# Antibody variants against a DUF488 family protein

The target is a DUF488 family protein from Nocardiaceae.

Target sequence: MKRRKIVVERIYEQSGSENAVRLLVDRLWPRGIRRDELSFDDWAKELAPSSELRKWYGHDTTRFDTFSARYRAELDARPVREYLARVTPAADPHPIVLLTASKDLTHSHASVLADYLRTMV

Starting antibody Fv, numbered sequentially along each chain: VH: EVQLVQSGAEVKKPGSSVKVSCKASGGTFRRFSFSWVRQAPGQGLEWMGVIATLLGTANYAQKFQGRVTITADESTSTAYMELSSLRSEDTAVYYCARGRWLMFVFLSWGQGTLVTVSS VL: NFMLTQPHSVSESPGKTVTISCTRSSGDVEIYLVQWYQQRPGSAPTTVIYENDERPSGVPDRFSGSIDSSSNSASLTISGLKTEDEADYYCQSSDVFKPIAVFGGGTKLTVL

The predicted pose of the binder on its target:
């Protein structure tokens, strides 16, 4: 089995990996979680879907394929490679954990982002 | 309740180098970044650069590129800033500040280290 | 790079309210978040607001932060001014992609 370098976790079910870089990828801060309660290294709001796209998607999984395509187009317009190089440089790559409050990881932006980032490592 | 304690004041001659230390206690060192910020007499705060301790990588403000080196030693929980080719304009108080990795939110500050550059 | 612009000085009487502005020249303040630091003469800075509107433990609730997306600015508001609030105040923000941090020029608050 190929070693995973990018995984998605819900903020409520953190594995506690000591060596992983932990990135909160929600645009909004999770409700009911204080800033000092979450173990994370960066709040990567710049990688989250735009507010317009998030609202348009509105938890409607029938829209997921279109959402995924539009979200990838948003990511293409951002310096994501530069960001990724800083958080997991090729000389000393660390696993990345994408943290989200989303309940349905299969149809979440975090899973689309994970797949997007995997094409760059 | 992280405390950042810096090394003592220094008097240096033009053309020399200075290395300031910043020891962190009362908290985790590995998941944090350490920035260096200076303040010349009567002037504002000026960010110099950062080290991300988990990766051991540093990034510097353009103004200081080539003259500043920022390092960290996890075994002693100490960050360092070395500034070379000192000029009189480098006379300032040098602060270390702790943030989360890549988040420049400084919740802990060192007490400052006065570096005086004079002939 | 971007700049943060603050007024050079503000003054107000004890018990009154003062607001210090901080305008970011490019990049959205809602994304690149603004911090506020207080510095009394001869002392290191201390953090009074982070992430636009959060107060660290121990900072009185008369200190508050806000943003205005239309002007791309942040504000530090201090109500019930006390003479101990007389200090320099710096806003600070970042660009995580470069990465850099930038401070505003500072505002001297005088409590008359």
């Amino acid at each position: 089995m190929k070693r995973r370098k990018i995984v998605v976790e819900r903020i409520y079910e953190q594995s506690g990996s000591e060596n992983a870089v932990r990135l909160l990828v929600d645009r909004l801060w999770p409700r009911g979680i204080r800033r000092d309660e979450l173990s994370f290294d960066d709040w990567a709001k710049e990688l989250a879907p735009s507010s317009e796209l998030r609202k348009w998607y509105g938890h409607d999984t029938t829209r997921f394929d279109t959402f995924s395509a539009r979200y990838r187009a948003e990511l293409d317009a951002r310096p994501v490679r530069e960001y990724l190089a800083r958080v997991t440089p090729a000389a000393d790559p660390h696993p990345i954990v994408l943290l989200t409050a989303s309940k349905d990881l299969t149809h979440s932006h975090a899973s689309v982002l994970a797949d997007y980032l995997r094409t760059m490592v | 309740e992280v405390q950042l304690v810096q090394s003592g004041a220094e008097v240096k001659k033009p053309g020399s180098s200075v290395k300031v230390s910043c020891k962190a206690s009362g908290g985790t060192f590995r998941r944090f970044s350490f920035s260096w910020v200076r303040q010349a007499p009567g002037q504002g705060l000026e960010w110099m650069g950062v080290i991300a301790t988990l990766l051991g990588t540093a990034n510097y403000a353009q103004k200081f590129q080539g003259r500043v080196t920022i390092t960290a030693d996890e075994s002693t929980s100490t960050a360092y800033m070395e500034l070379s080719s000192l000029r009189s304009e480098d006379t300032a108080v040098y602060y270390c500040a702790r943030g989360r990795w890549l988040m420049f939110v400084f919740l802990s500050w060192g007490q400052g280290t006065l570096v005086t550059v004079s002939s | 790079n971007f700049m943060l612009t603050q007024p050079h000085s503000v003054s107000e009487s004890p018990g009154k309210t003062v607001t210090i502005s901080c305008t970011r020249s490019s990049g959205d303040v809602e994304i690149y978040l603004v911090q506020w630091y207080q510095q009394r003469p001869g002392s290191a800075p201390t953090t009074v607001i982070y992430e636009n509107d959060e107060r660290p433990s121990g900072v009185p609730d008369r200190f508050s932060g806000s943003i205005d997306s239309s002007s791309n600015s942040a504000s530090l508001t201090i109500s019930g001014l006390k003479t101990e609030d007389e200090a320099d105040y710096y806003c600070q923000s970042s660009d995580v992609f470069k990465p850099i941090a930038v401070f505003g020029g500072g505002t001297k608050l005088t409590v008359l």

All structures and outcomes here are computed predictions, untested by experiment.

## The heavy-chain CDR3 and light-chain CDR2

Trial 1 changes heavy-chain Leu102, which rests against target Asp42, to Asp. The mutation is predicted to compromise affinity. No reliable binding pose emerges, but a carboxylate beside target Asp42 would plausibly be repelled.

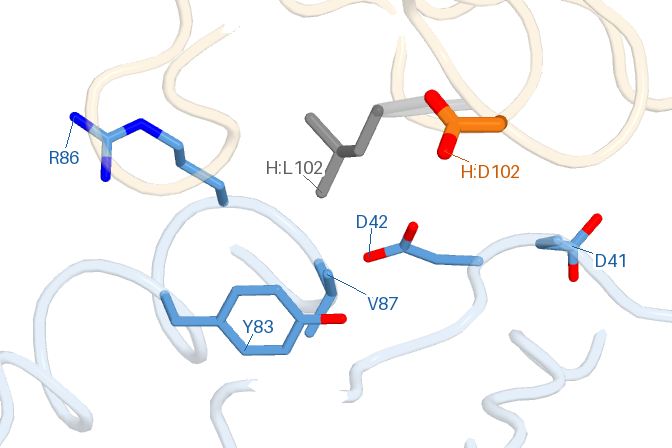
Heavy-chain Leu102 to Asp, overlaid on the earlier pose, with the old side chain gray, the new one orange and target residues including Asp41 and Asp42 blue. Here and below, any dashes link polar atoms that lie close in one sampled model; the text counts only contacts that most of the models share.

Trial 2 changes heavy-chain Arg100, which lies against target Phe40, to Met. The complex is predicted to be looser than with the running best, still the starting design. Its geometry is uncertain. Met keeps a long, flexible chain, so the missing guanidinium group may be what matters.

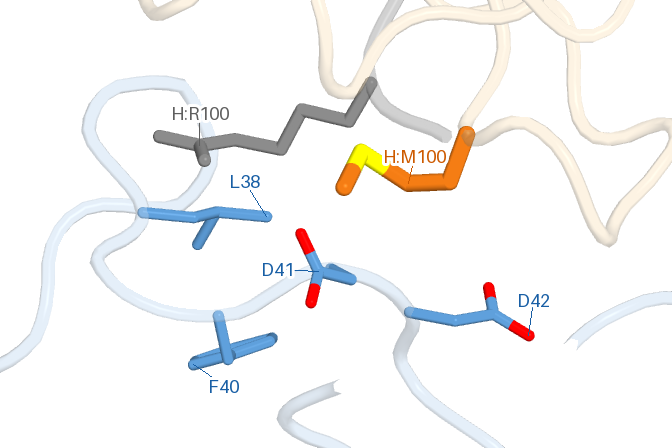
Heavy-chain Arg100 to Met, near target Phe40 and Asp41.

Trial 3 changes light-chain Glu54, which touches target Arg35 and forms a salt bridge with it, to Leu. The variant is predicted to bind worse. It cannot be placed with confidence, though a hydrocarbon seems a poor partner for the arginine's charged tip.

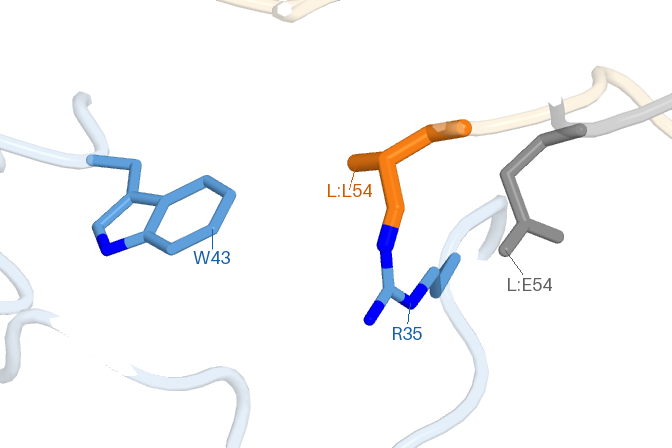
Light-chain Glu54 to Leu, near target Arg35 and Trp43.

Trial 4 changes heavy-chain Met103, in contact with target Phe40, Asp42 and Trp43, to Ser. The predicted verdict for binding is improvement, and this variant becomes the running best. Ser makes no lasting target contact. Elsewhere, light-chain Val96 gains contact with target Glu46 and a backbone hydrogen bond to target Arg86, while heavy-chain Arg31 loses its hydrogen bond to the backbone of target Glu18. Removing bulk may let neighboring loops settle better: a side chain that touches the target is not necessarily helping.

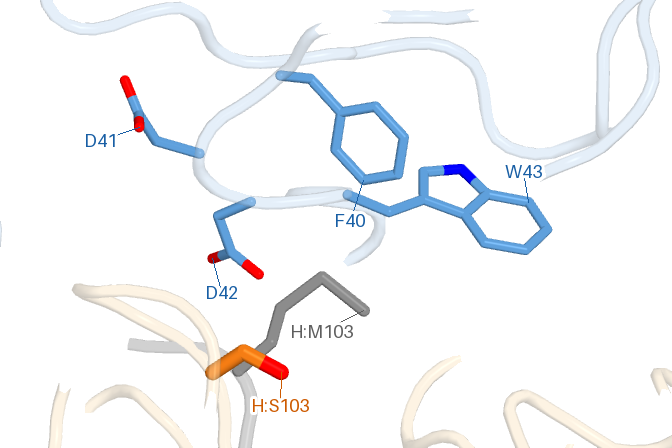
Heavy-chain Met103 to Ser, near target Phe40, Asp42 and Trp43.

## Around target Asp42, Trp43 and Glu46

Trial 5 combines heavy-chain Leu102 to His with light-chain Tyr32 to Lys. In the running best, the Leu touches target Asp42 and Val87, and the Tyr touches target Glu46. The computed call is that binding is down. With no dependable pose, either mutation could be responsible: His brings polarity beside a valine, and Lys gives up a flat ring, even though its charge could complement a glutamate.

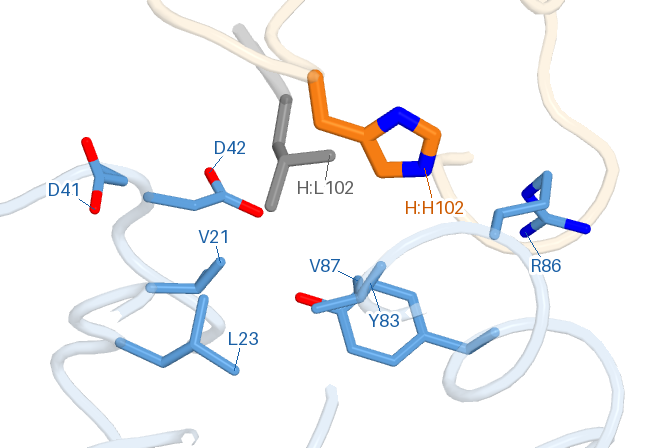
Heavy-chain Leu102 to His, near target Asp42, Arg86 and Val87.

Trial 6 changes light-chain Tyr32 to Asn and light-chain Leu33 to Ile. The old residues lean on target Glu46 and Trp43, respectively. In summary, the pair is a predicted setback. The new contacts are unresolved. Asn offers less surface than Tyr, and Ile branches closer to the backbone than Leu, so either might spoil the fit.

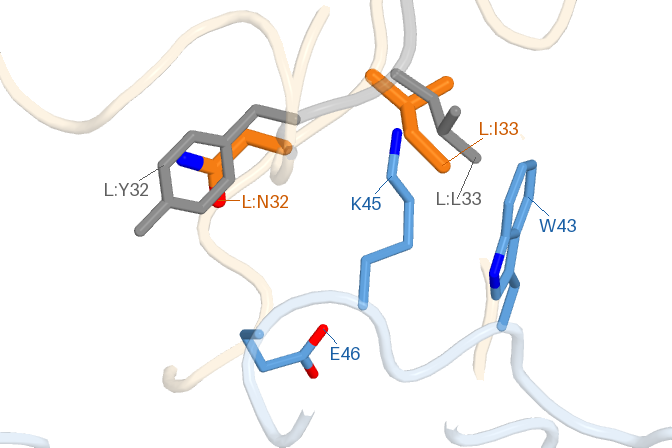
Light-chain Tyr32 to Asn and Leu33 to Ile, near target Trp43, Lys45 and Glu46.

## The heavy chain at target Pro89 and Phe40

Trial 7 changes heavy-chain Leu55, a CDR2 residue sitting on target Pro89, to Asp. The mutation severely compromises predicted affinity. No convincing pose is found. A proline ring offers little to repay the cost of stripping water from a carboxylate, which may explain the loss.

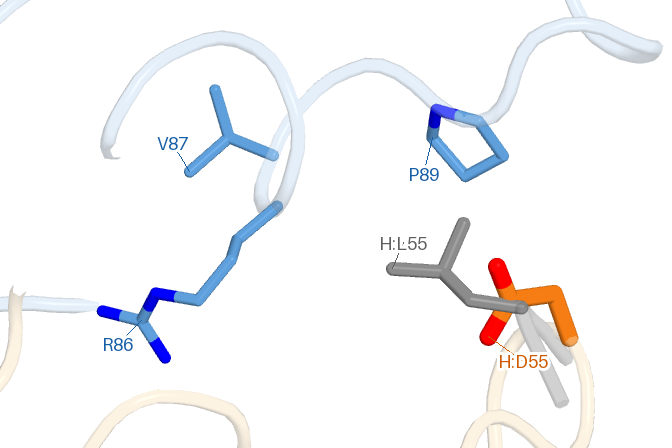
Heavy-chain Leu55 to Asp, near target Val87 and Pro89.

Trial 8 changes heavy-chain Arg100, still against target Phe40, to Asp. The complex is expected to be far looser than with the running best. Its arrangement is unclear, but Asp shortens the side chain and reverses its charge near target Asp41, so lost reach and repulsion are both plausible.

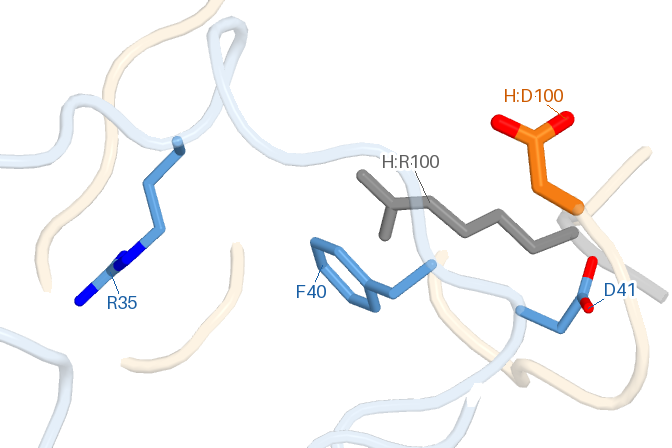
Heavy-chain Arg100 to Asp, overlaid on the earlier pose near target Arg35, Phe40 and Asp41.

## The light-chain CDR1 and both CDR3 loops

Trial 9 changes light-chain Glu30 to Lys and light-chain Ile31 to Leu. The Glu backbone hydrogen-bonds to target Lys45, while the Ile fits against target Arg27, Lys45 and Glu46. The variant is predicted to bind much worse. It has no trustworthy pose. The new Lys could be repelled by the target's basic residues, or Leu could fit poorly, and this trial cannot separate the two.

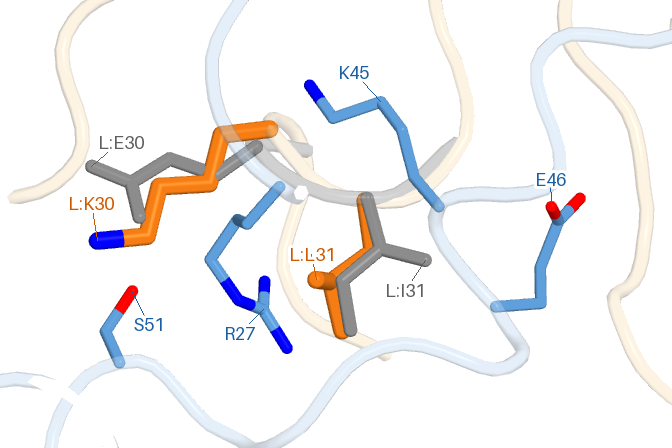
Light-chain Glu30 to Lys and Ile31 to Leu, overlaid on the earlier pose near target Arg27, Lys45 and Glu46.

Trial 10 changes heavy-chain Leu102, against target Asp42 and Val87, to Asn. With Asn introduced, the expected verdict is severe impairment of binding. The contacts cannot be assigned. Asn is neutral and close to Leu in size, so charge repulsion cannot be the whole story here. Loss of nonpolar packing would fit the Asp, His and Asn variants alike.

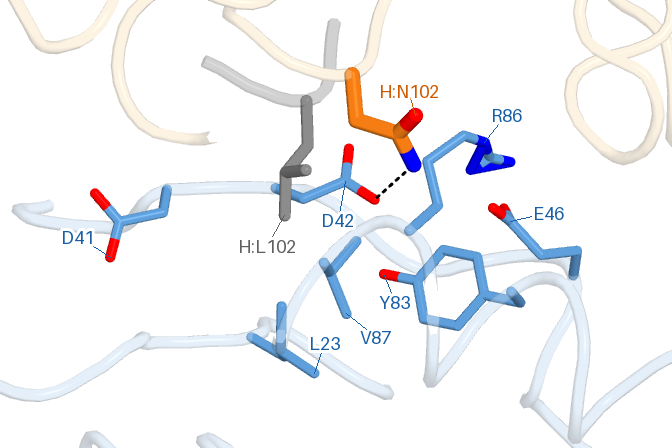
Heavy-chain Leu102 to Asn, near target Asp42, Arg86 and Val87.

Trial 11 changes light-chain Val96 to Gly. This CDR3 valine touches target Glu46 and hydrogen-bonds through its backbone to target Arg86. The computed call is that binding is up, and Gly joins heavy-chain Ser103 in the running best. Its backbone bonds to both target residues, and light-chain Glu30 gains a salt bridge with target Arg27. Dropping the side chain probably lets the main chain approach more closely or turn more freely.

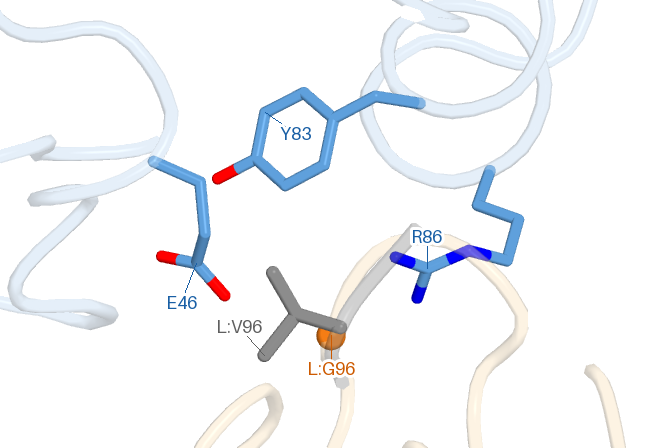
Light-chain Val96 to Gly, near target Glu46, Tyr83 and Arg86.

Trial 12 changes heavy-chain Arg100, the neighbor of target Phe40, to Ile. The prediction amounts to a large setback. No pose is well supported. Taken together, Met, Asp and Ile suggest that nonpolar contact is not enough, and that this site prefers arginine's long reach and positive, hydrogen-bonding tip.

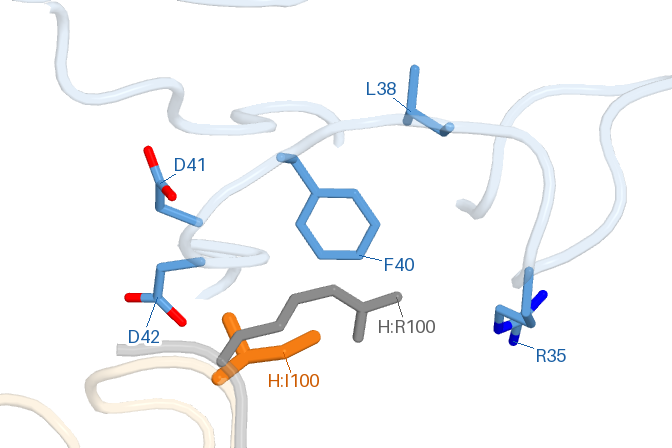
Heavy-chain Arg100 to Ile, overlaid on the earlier pose near target Arg35, Phe40 and Asp41.

Trial 13 changes light-chain Ile31, nestled against target Arg27, Lys45 and Glu46, to Glu. The mutation is expected to compromise affinity. Glu forms a salt bridge with target Arg27, but the earlier packing disappears, and heavy-chain Leu55 loses touch with target Pro89. The new ion pair apparently fails to repay those losses.

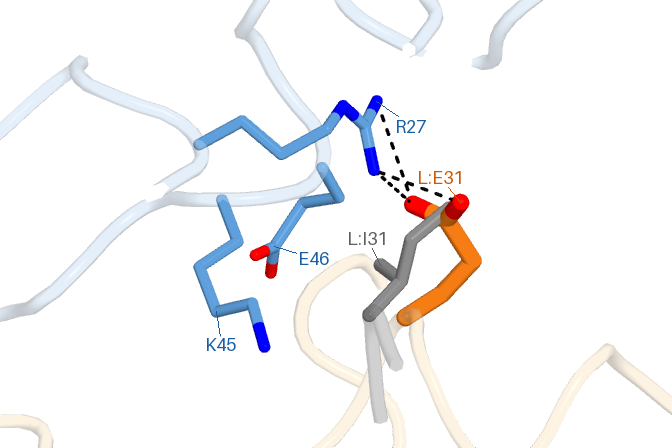
Light-chain Ile31 to Glu, near target Arg27, Lys45 and Glu46.

## Around target Asp41, Arg35 and Glu18

Trial 14 combines heavy-chain Trp101 to Leu with light-chain Glu54 to Gln. The Trp contacts target Val21 and Asp41, and the Glu is salt-bridged to target Arg35. The complex is predicted to be far tighter than with the running best, and both mutations are carried forward.

Leu keeps the contact with target Asp41, and Gln stays against target Arg35 without the salt bridge. Elsewhere, heavy-chain Arg30 gains a salt bridge with target Glu18, heavy-chain Leu55 reaches target His94, and heavy-chain Thr57 meets target Pro89. The smaller Leu may let the other heavy-chain loops close in, while Gln retains the polarity that was lost in trial 3. Neither mutation is tested alone, so neither can take the credit.

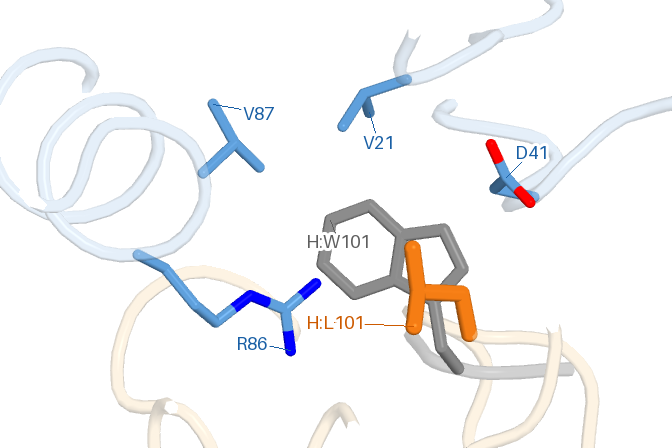
Heavy-chain Trp101 to Leu, near target Val21 and Asp41.

Trial 15 combines heavy-chain Arg30 to Asn with light-chain Leu33 to Val. The Arg pairs with target Glu18, and the Leu lies against target Trp43 and Lys45. The variant is expected to bind about equally, so the running best stands. Asn has no persistent contact, and Val only grazes target Lys45. The contacts do not explain why so little changes; perhaps those lost contribute little.

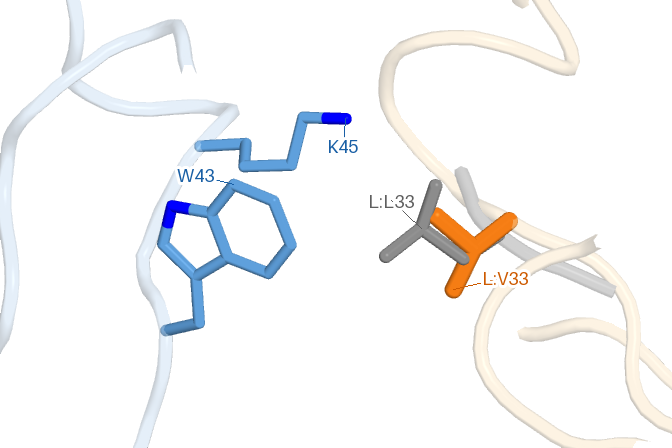
Light-chain Leu33 to Val, near target Trp43 and Lys45.

## The light-chain CDR3 at target Pro79 and Tyr83

Trial 16 changes light-chain Phe97, whose ring sits among target Glu46, Leu47, Arg78, Pro79 and Tyr83, to Tyr. The predicted verdict is essentially no change, and the running best keeps Phe. Tyr hydrogen-bonds to the backbone of target Glu46 and still touches target Glu46, Pro79 and Tyr83. The other ring contacts go, as does the salt bridge between heavy-chain Arg30 and target Glu18, so gains and losses may cancel.

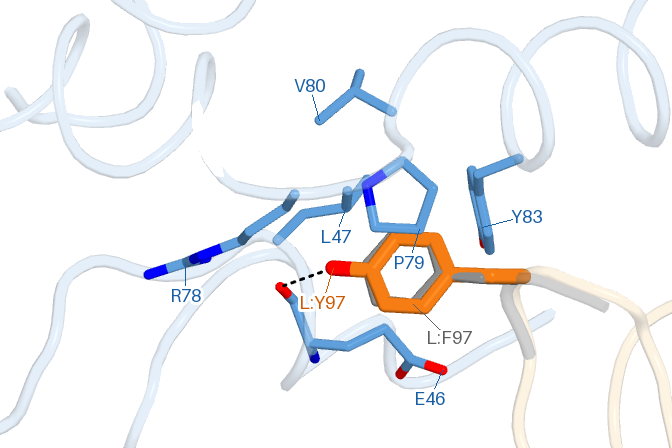
Light-chain Phe97 to Tyr, near target Glu46, Pro79 and Tyr83.

## The whole interface

The overall best design comes from trial 14 and is predicted to bind far better than the start. It carries heavy-chain Trp101 to Leu and Met103 to Ser, with light-chain Glu54 to Gln and Val96 to Gly.

Its sequence: VH: EVQLVQSGAEVKKPGSSVKVSCKASGGTFRRFSFSWVRQAPGQGLEWMGVIATLLGTANYAQKFQGRVTITADESTSTAYMELSSLRSEDTAVYYCARGRLLSFVFLSWGQGTLVTVSS VL: NFMLTQPHSVSESPGKTVTISCTRSSGDVEIYLVQWYQQRPGSAPTTVIYENDQRPSGVPDRFSGSIDSSSNSASLTISGLKTEDEADYYCQSSDGFKPIAVFGGGTKLTVL

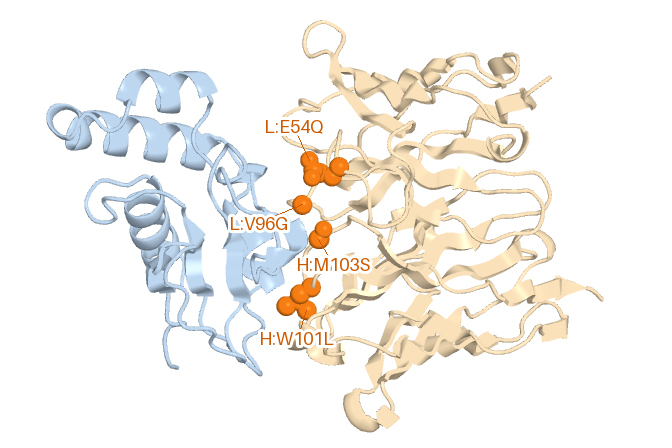
The final complex, with the target pale blue, the binder pale orange and side chains that differ from the start as orange spheres.

In this confidently modelled interface, the predictions favor Arg at heavy-chain 100, which lies against target Phe40 and Asp41 and hydrogen-bonds to the backbone of target Arg35 and Phe40. They favor nonpolar side chains at heavy-chain Leu102, against target Asp42, Arg86 and Val87; at heavy-chain Leu55, against target Val87, Pro89 and His94; and at light-chain Ile31, despite its charged neighbors. Either Phe or Tyr serves at light-chain 97.

Small residues are favored at heavy-chain 103 and light-chain 96, as is Leu at heavy-chain 101 together with polar Gln at light-chain 54. Heavy-chain Arg30 appears dispensable.

The predictions argue against replacing heavy-chain Arg100, putting polar or charged groups at the nonpolar positions, or placing Leu at light-chain 54. They also favor keeping light-chain Glu30 and Tyr32, though that evidence comes only from paired mutations.